Biochemist: What surface does this antibody Fv cover on its target, a bacterial Imm33 domain-containing immunity protein?

Target: MGSNNYKLKSQDIKELVPSMGYCYASDTITVDGMKVGYMYREIRDDNDDSGWRFLSGTETEEYVEDDTNSMFFEVNVIANYDPAIIPYLKMRVGTELERVEGTDTFQAVEPE

Starting design: VH: QVQLQESGPGLVAPSQSLSITCTVSGFSLTRSYLNWVRQPPGKGLEWLGMIYPGGTTEYNSALKSRLSISKDNSKSQVFLKMNSLHTDDTARYYCARLMSSSGNYWGQGTTLTVSS VL: DIVLTQSPASLSASVGETVTITCRASGNLDIFLAWYQQKQGKSPQLLVYYLSKLADGVPSRFSGSGSGTQYSLKINSLQPEDFGSYYCQHSDNKLITFGGGTKLEIK

Structural biologist: It covers strands bearing Tyr22, Tyr24, Phe72 and Glu74, acidic loops around Asp46 and Asp67, and the N-terminal stretch. Antibody residues are marked HC or LC for heavy or light chain, unmarked residues are the target's, and numbering is sequential along each chain. All structures and binding changes here are computed, not measured.

Biochemist: HC Gly54 in CDR-H2 hydrogen-bonds to Asp67 through its backbone. Does G54K increase predicted binding, decrease it or leave it unchanged?

Structural biologist: It increases it, so this variant becomes the parent for further swaps. The lysine keeps that bond, reaches the Val64 backbone and forms a salt bridge with Glu65. A positive charge probably suits this acidic edge.

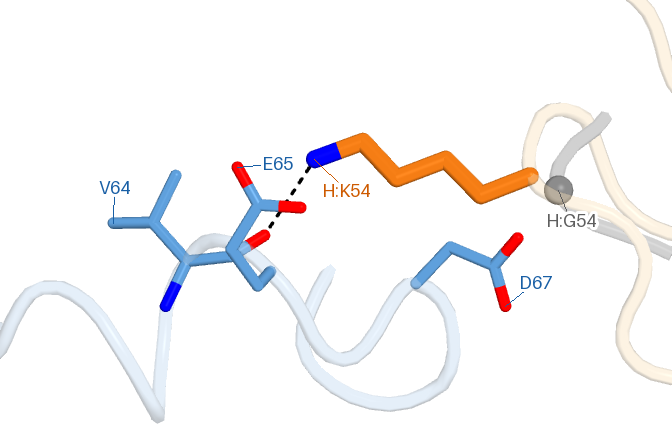
HC G54K beside Val64, Glu65 and Asp67, with the old side chain gray, the new one orange and target residues blue. The close-ups each come from a single predicted structure, whose polar contacts are dashed; the text follows the consensus of the predictions, so the two can differ.

Biochemist: In CDR-H3, HC Leu98 grazes Phe72 and HC Ser101 grazes Glu74. Are L98N and S101W together good or bad for binding?

Structural biologist: Bad, as modelled, so the parent stays. The asparagine has no lasting contact. The tryptophan lies against Tyr22 and Phe72 while HC Met99 loses both, so it may merely displace existing packing.

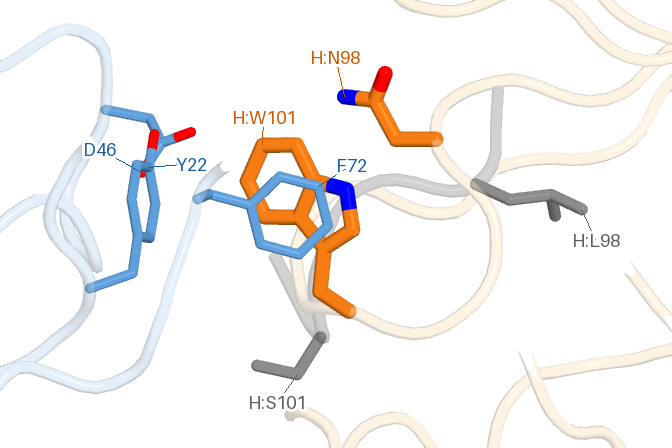
HC L98N and S101W near Tyr22, Asp46 and Phe72, with the parent laid onto the new pose.

Biochemist: HC Ser32 brushes Tyr24, LC Leu51 rests on Ser10 and Gln11, LC Ser91 has no regular partner, and LC Asp92 meets Asn4. Would HC S32N with LC L51V, S91V and D92E tighten or loosen the grip?

Structural biologist: Tighten it, the prediction says, and all are kept. HC Asn32 hydrogen-bonds to Asp45, LC Val51 retains Ser10, LC Val91 skims Met71, and LC Glu92 reaches Gly2 and Ser3. The added polar bond may help, but no swap is isolated.

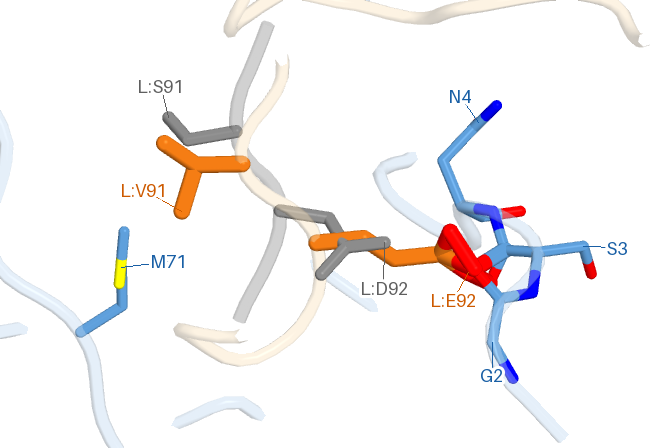
LC D92E and S91V near Gly2, Ser3, Asn4 and Met71.

Biochemist: HC Phe27 lightly touches Asp45 and Asp46, while HC Lys54 holds Glu65 and Asp67. How would you classify F27L with K54P?

Structural biologist: As a large predicted decrease, and both are dropped. The variant cannot be placed reliably, so its contacts are unknown. Proline lacks lysine's charge and backbone NH, which could matter, though F27L may contribute.

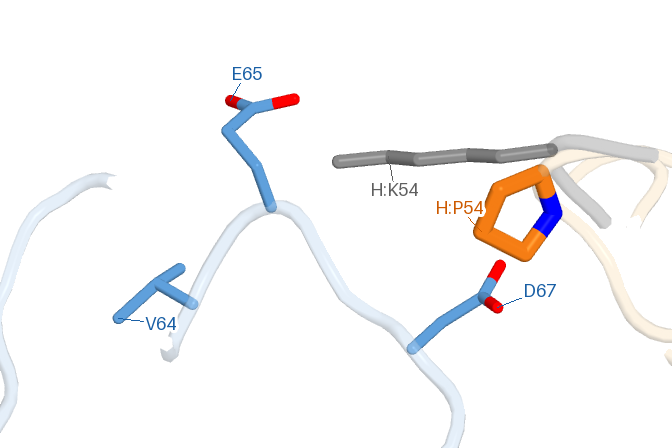
HC K54P near Val64, Glu65 and Asp67, with the variant laid onto the parent's pose.

Biochemist: LC Tyr50 in CDR-L2 lies against Glu74 and Val77 and hydrogen-bonds to the Glu74 backbone. Is Y50N good or bad?

Structural biologist: Bad for predicted binding, so tyrosine stays. Asparagine hardly reaches either residue, and is probably too short to replace the ring and its bond.

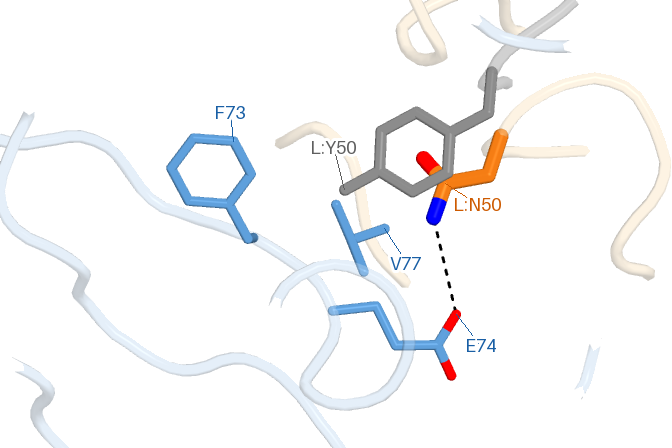
LC Y50N beside Phe73, Glu74 and Val77.

Biochemist: HC Gly26 sits at the fringe of Asp45 and Asp46. Would G26N tighten or loosen the hold?

Structural biologist: It is expected to loosen it, and is set aside. Asparagine still grazes Asp46, and the contacts don't explain the loss.

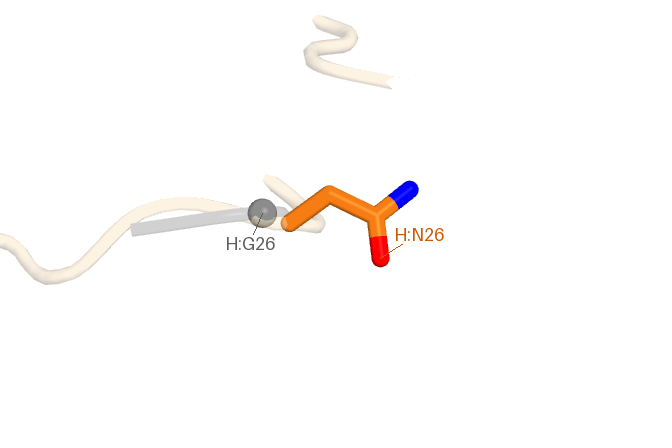
HC G26N, with no target residue close enough to draw.

Biochemist: HC Gly26 and HC Phe27 skim that same loop, HC Gly103 skims Asp48, and LC Phe32 leans on Tyr6, Met71 and Phe73. How does binding change with HC G26H, F27V and G103D plus LC F32K?

Structural biologist: The computed binding decreases sharply, so the parent stands. The histidine and valine lose touch, and the lysine bonds to the Phe72 backbone. The aspartate hydrogen-bonds to Asp48 but puts negative charge beside it and Asp46. Repulsion is plausible, though unproven in this combination.

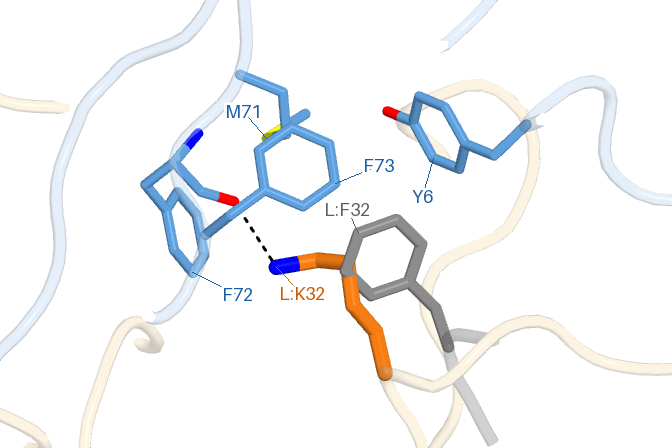
LC F32K among Tyr6, Met71, Phe72 and Phe73.

Biochemist: Back to LC Tyr50, on Glu74 and Val77. Is Y50D good or bad?

Structural biologist: Bad in the model, and not kept. Aspartate loses the packing and backbone bond, and brings like charge near Glu74. Since neutral asparagine also loses ground, the missing tyrosine probably matters beyond any repulsion.

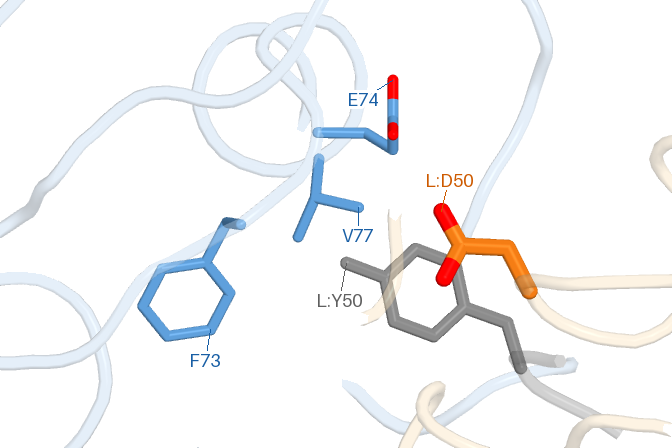
LC Y50D beside Phe73, Glu74 and Val77.

Biochemist: Its framework neighbor, LC Tyr49, also rests against Glu74. Would Y49K tighten or loosen the grip?

Structural biologist: Loosen it, by prediction, so this tyrosine stays too. Lysine does form a salt bridge with Glu74, but that apparently doesn't repay the lost ring packing. Charge pairs must compete with water for their partners.

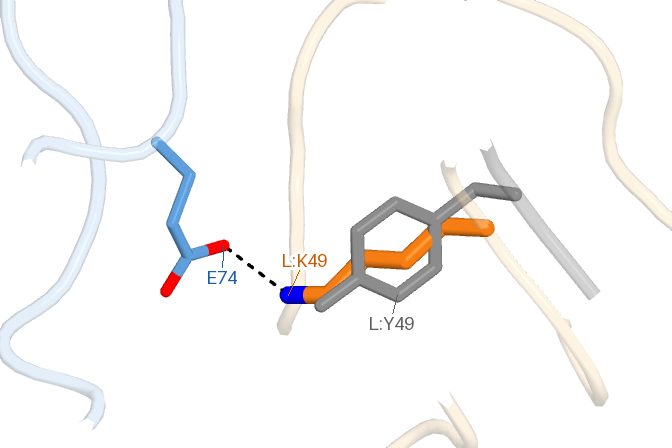
LC Y49K beside Glu74.

Biochemist: LC Phe32 in CDR-L1 contacts Tyr6, Met71 and Phe73. Is binding increased, decreased or unchanged by F32L?

Structural biologist: Increased, as computed, giving a new parent. Leucine keeps only Tyr6, so added contact isn't the explanation. A smaller hydrophobic side chain may simply fit more comfortably.

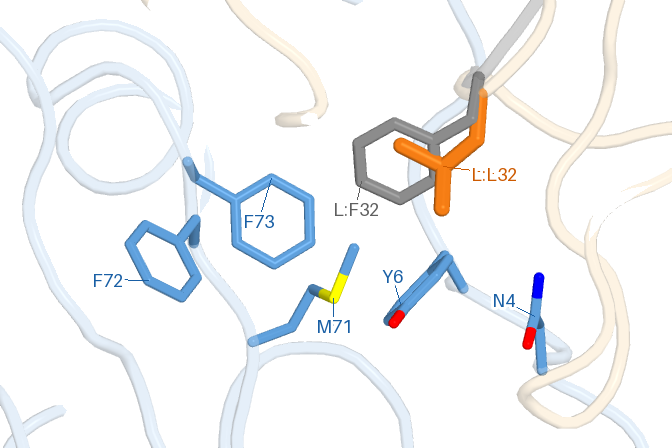
LC F32L near Asn4, Tyr6, Met71, Phe72 and Phe73.

Biochemist: HC Tyr52 lies on Asp67 and Thr68, and LC His90 brushes Asn4. Are HC Y52L and LC H90N good or bad?

Structural biologist: Good for predicted binding, and both carry forward. Leucine covers the same residues, while asparagine has no lasting contact. HC Lys54 and LC Lys94 gain bonds to the Val64 and Thr68 backbones respectively, so that region may settle better, through either swap.

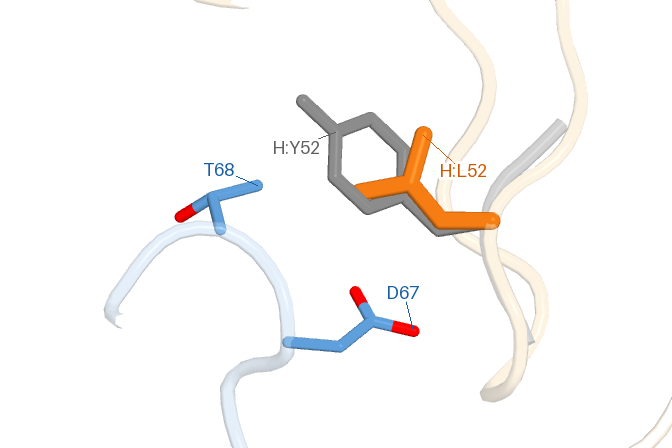
HC Y52L against Asp67 and Thr68.

Biochemist: HC Met99 nestles against Tyr22, Tyr24 and Phe72, and HC Ser102 grazes Asp48 and Glu74. Would M99I with S102P tighten or loosen things?

Structural biologist: Neither, likely, in the model, so the parent remains. Isoleucine keeps Tyr22 and Phe72 but loses Tyr24, while proline meets Asp48. The changes may offset each other.

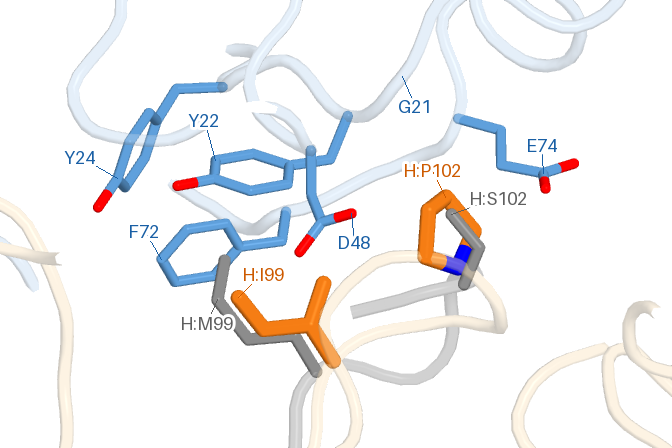
HC M99I and S102P near Tyr22, Tyr24, Asp48, Phe72 and Glu74.

Biochemist: LC Ile31 sits against Ser10 and Ile13. How would you classify I31G?

Structural biologist: As a steep fall in predicted binding, so isoleucine stays. Glycine scarcely reaches Ser10 and loses Ile13, probably leaving a gap and a floppier loop. A salt bridge gained between LC Asp30 and Lys9 doesn't compensate.

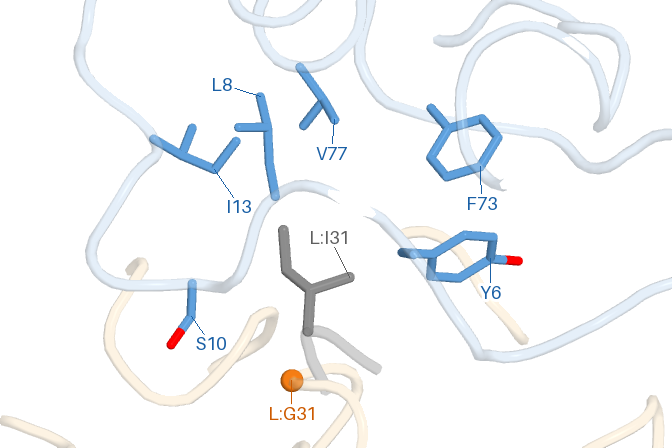
LC I31G near Tyr6, Leu8, Ser10, Ile13, Phe73 and Val77.

Biochemist: HC Tyr33 contacts Tyr24, Met71, Phe72 and the Ser70 backbone. HC Gly55 skims Asp67, HC Gly103 skims Asp48, and LC Lys94 touches Met71 and bonds to the Thr68 and Ser70 backbones. Are HC Y33S, G55Y and G103K with LC K94R good or bad?

Structural biologist: Very bad, as predicted, and none is kept. Serine loses touch, the new tyrosine only grazes Asp67, lysine pairs with Asp48, and arginine keeps the backbone bonds but leaves Met71. Lost packing at HC 33 is a plausible cause, but isn't isolated.

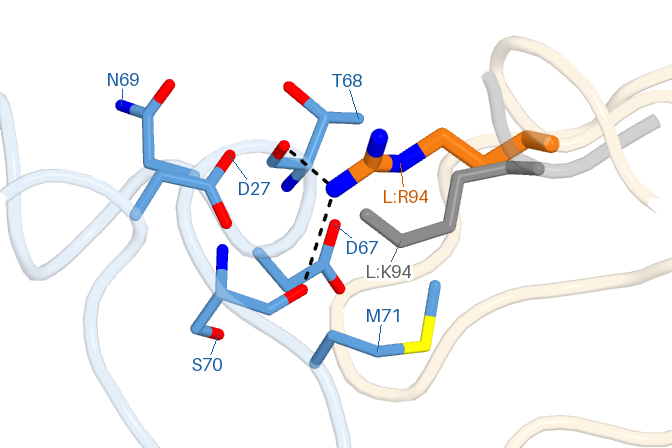
LC K94R near Asp67, Thr68, Ser70 and Met71.

Biochemist: HC Pro53 lightly touches Tyr24 and Asp67. Would P53S tighten or loosen the grip?

Structural biologist: Probably neither, by the computation, and the parent stands. Serine still brushes Asp67, suggesting that this position contributes little directly.

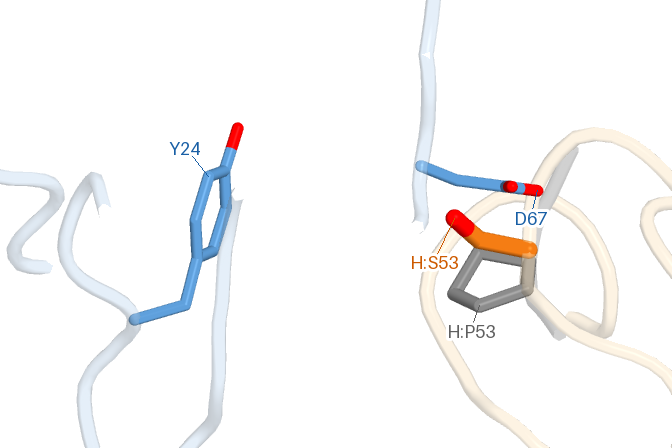
HC P53S near Tyr24 and Asp67.

Biochemist: HC Gly103 just reaches Asp48. Does G103S alone increase binding, decrease it or leave it unchanged?

Structural biologist: Predicted binding is about unchanged, so glycine stays. Serine meets Tyr22 and hydrogen-bonds to Asp48, but HC Arg31 and HC Tyr33 lose contacts with Tyr24, perhaps cancelling the gain.

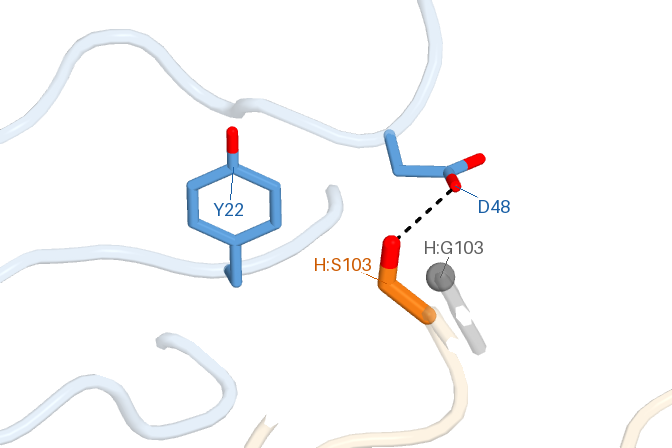
HC G103S beside Tyr22 and Asp48.

Biochemist: HC Tyr33 spans Tyr24, Ser70, Met71 and Phe72, while LC Ser52 has no regular partner. Are HC Y33L and LC S52N good or bad?

Structural biologist: Neither, as modelled, and they aren't adopted. Leucine keeps only Phe72, and asparagine grazes Ser10. Hydrophobic bulk may be enough at HC 33, though companion swaps blur the comparison with serine.

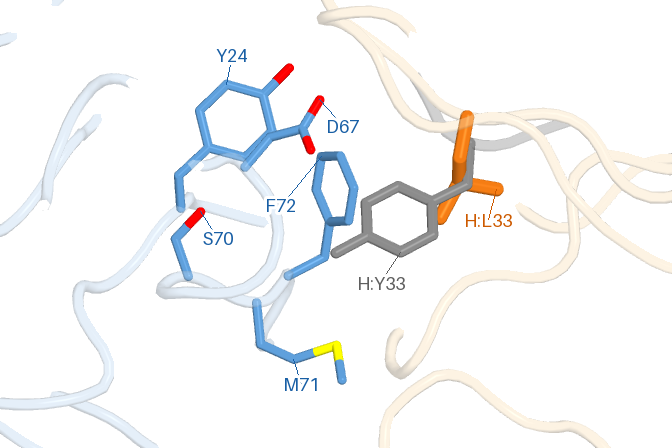
HC Y33L near Tyr24, Asp67, Ser70, Met71 and Phe72.

Biochemist: Which design comes out best, and what does this target want?

Structural biologist: The best carries HC S32N, Y52L and G54K with LC F32L, L51V, H90N, S91V and D92E. It is predicted to bind far better than the start, with a confidently modelled interface.

Final design: VH: QVQLQESGPGLVAPSQSLSITCTVSGFSLTRNYLNWVRQPPGKGLEWLGMILPKGTTEYNSALKSRLSISKDNSKSQVFLKMNSLHTDDTARYYCARLMSSSGNYWGQGTTLTVSS VL: DIVLTQSPASLSASVGETVTITCRASGNLDILLAWYQQKQGKSPQLLVYYVSKLADGVPSRFSGSGSGTQYSLKINSLQPEDFGSYYCQNVENKLITFGGGTKLEIK

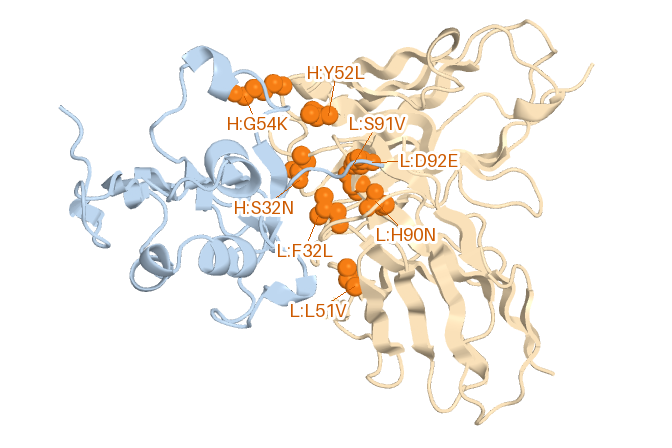
The final complex, target pale blue and binder pale orange, with side chains that differ from the start as orange spheres.

Structural biologist: The predictions favor lysine at HC 54 beside Glu65, isoleucine at LC 31 against Ile13, leucine over phenylalanine at LC 32, and tyrosines at LC 49 and 50 over Glu74. They appear to favor hydrophobic bulk at HC 33 and 99 against Phe72, with some freedom of shape. HC Arg31, HC Asn32 and HC Arg97 supply charged and polar partners for the acidic loop from Glu42 to Asp48, though none is tested alone.

They disfavor stripping the side chain from LC 31, shortening LC Tyr50, trading LC Tyr49 for a salt bridge, and putting asparagine at HC 26. Proline at HC 54, tryptophan at HC 101 and either charge at HC 103 are suspect, but appear only alongside other swaps.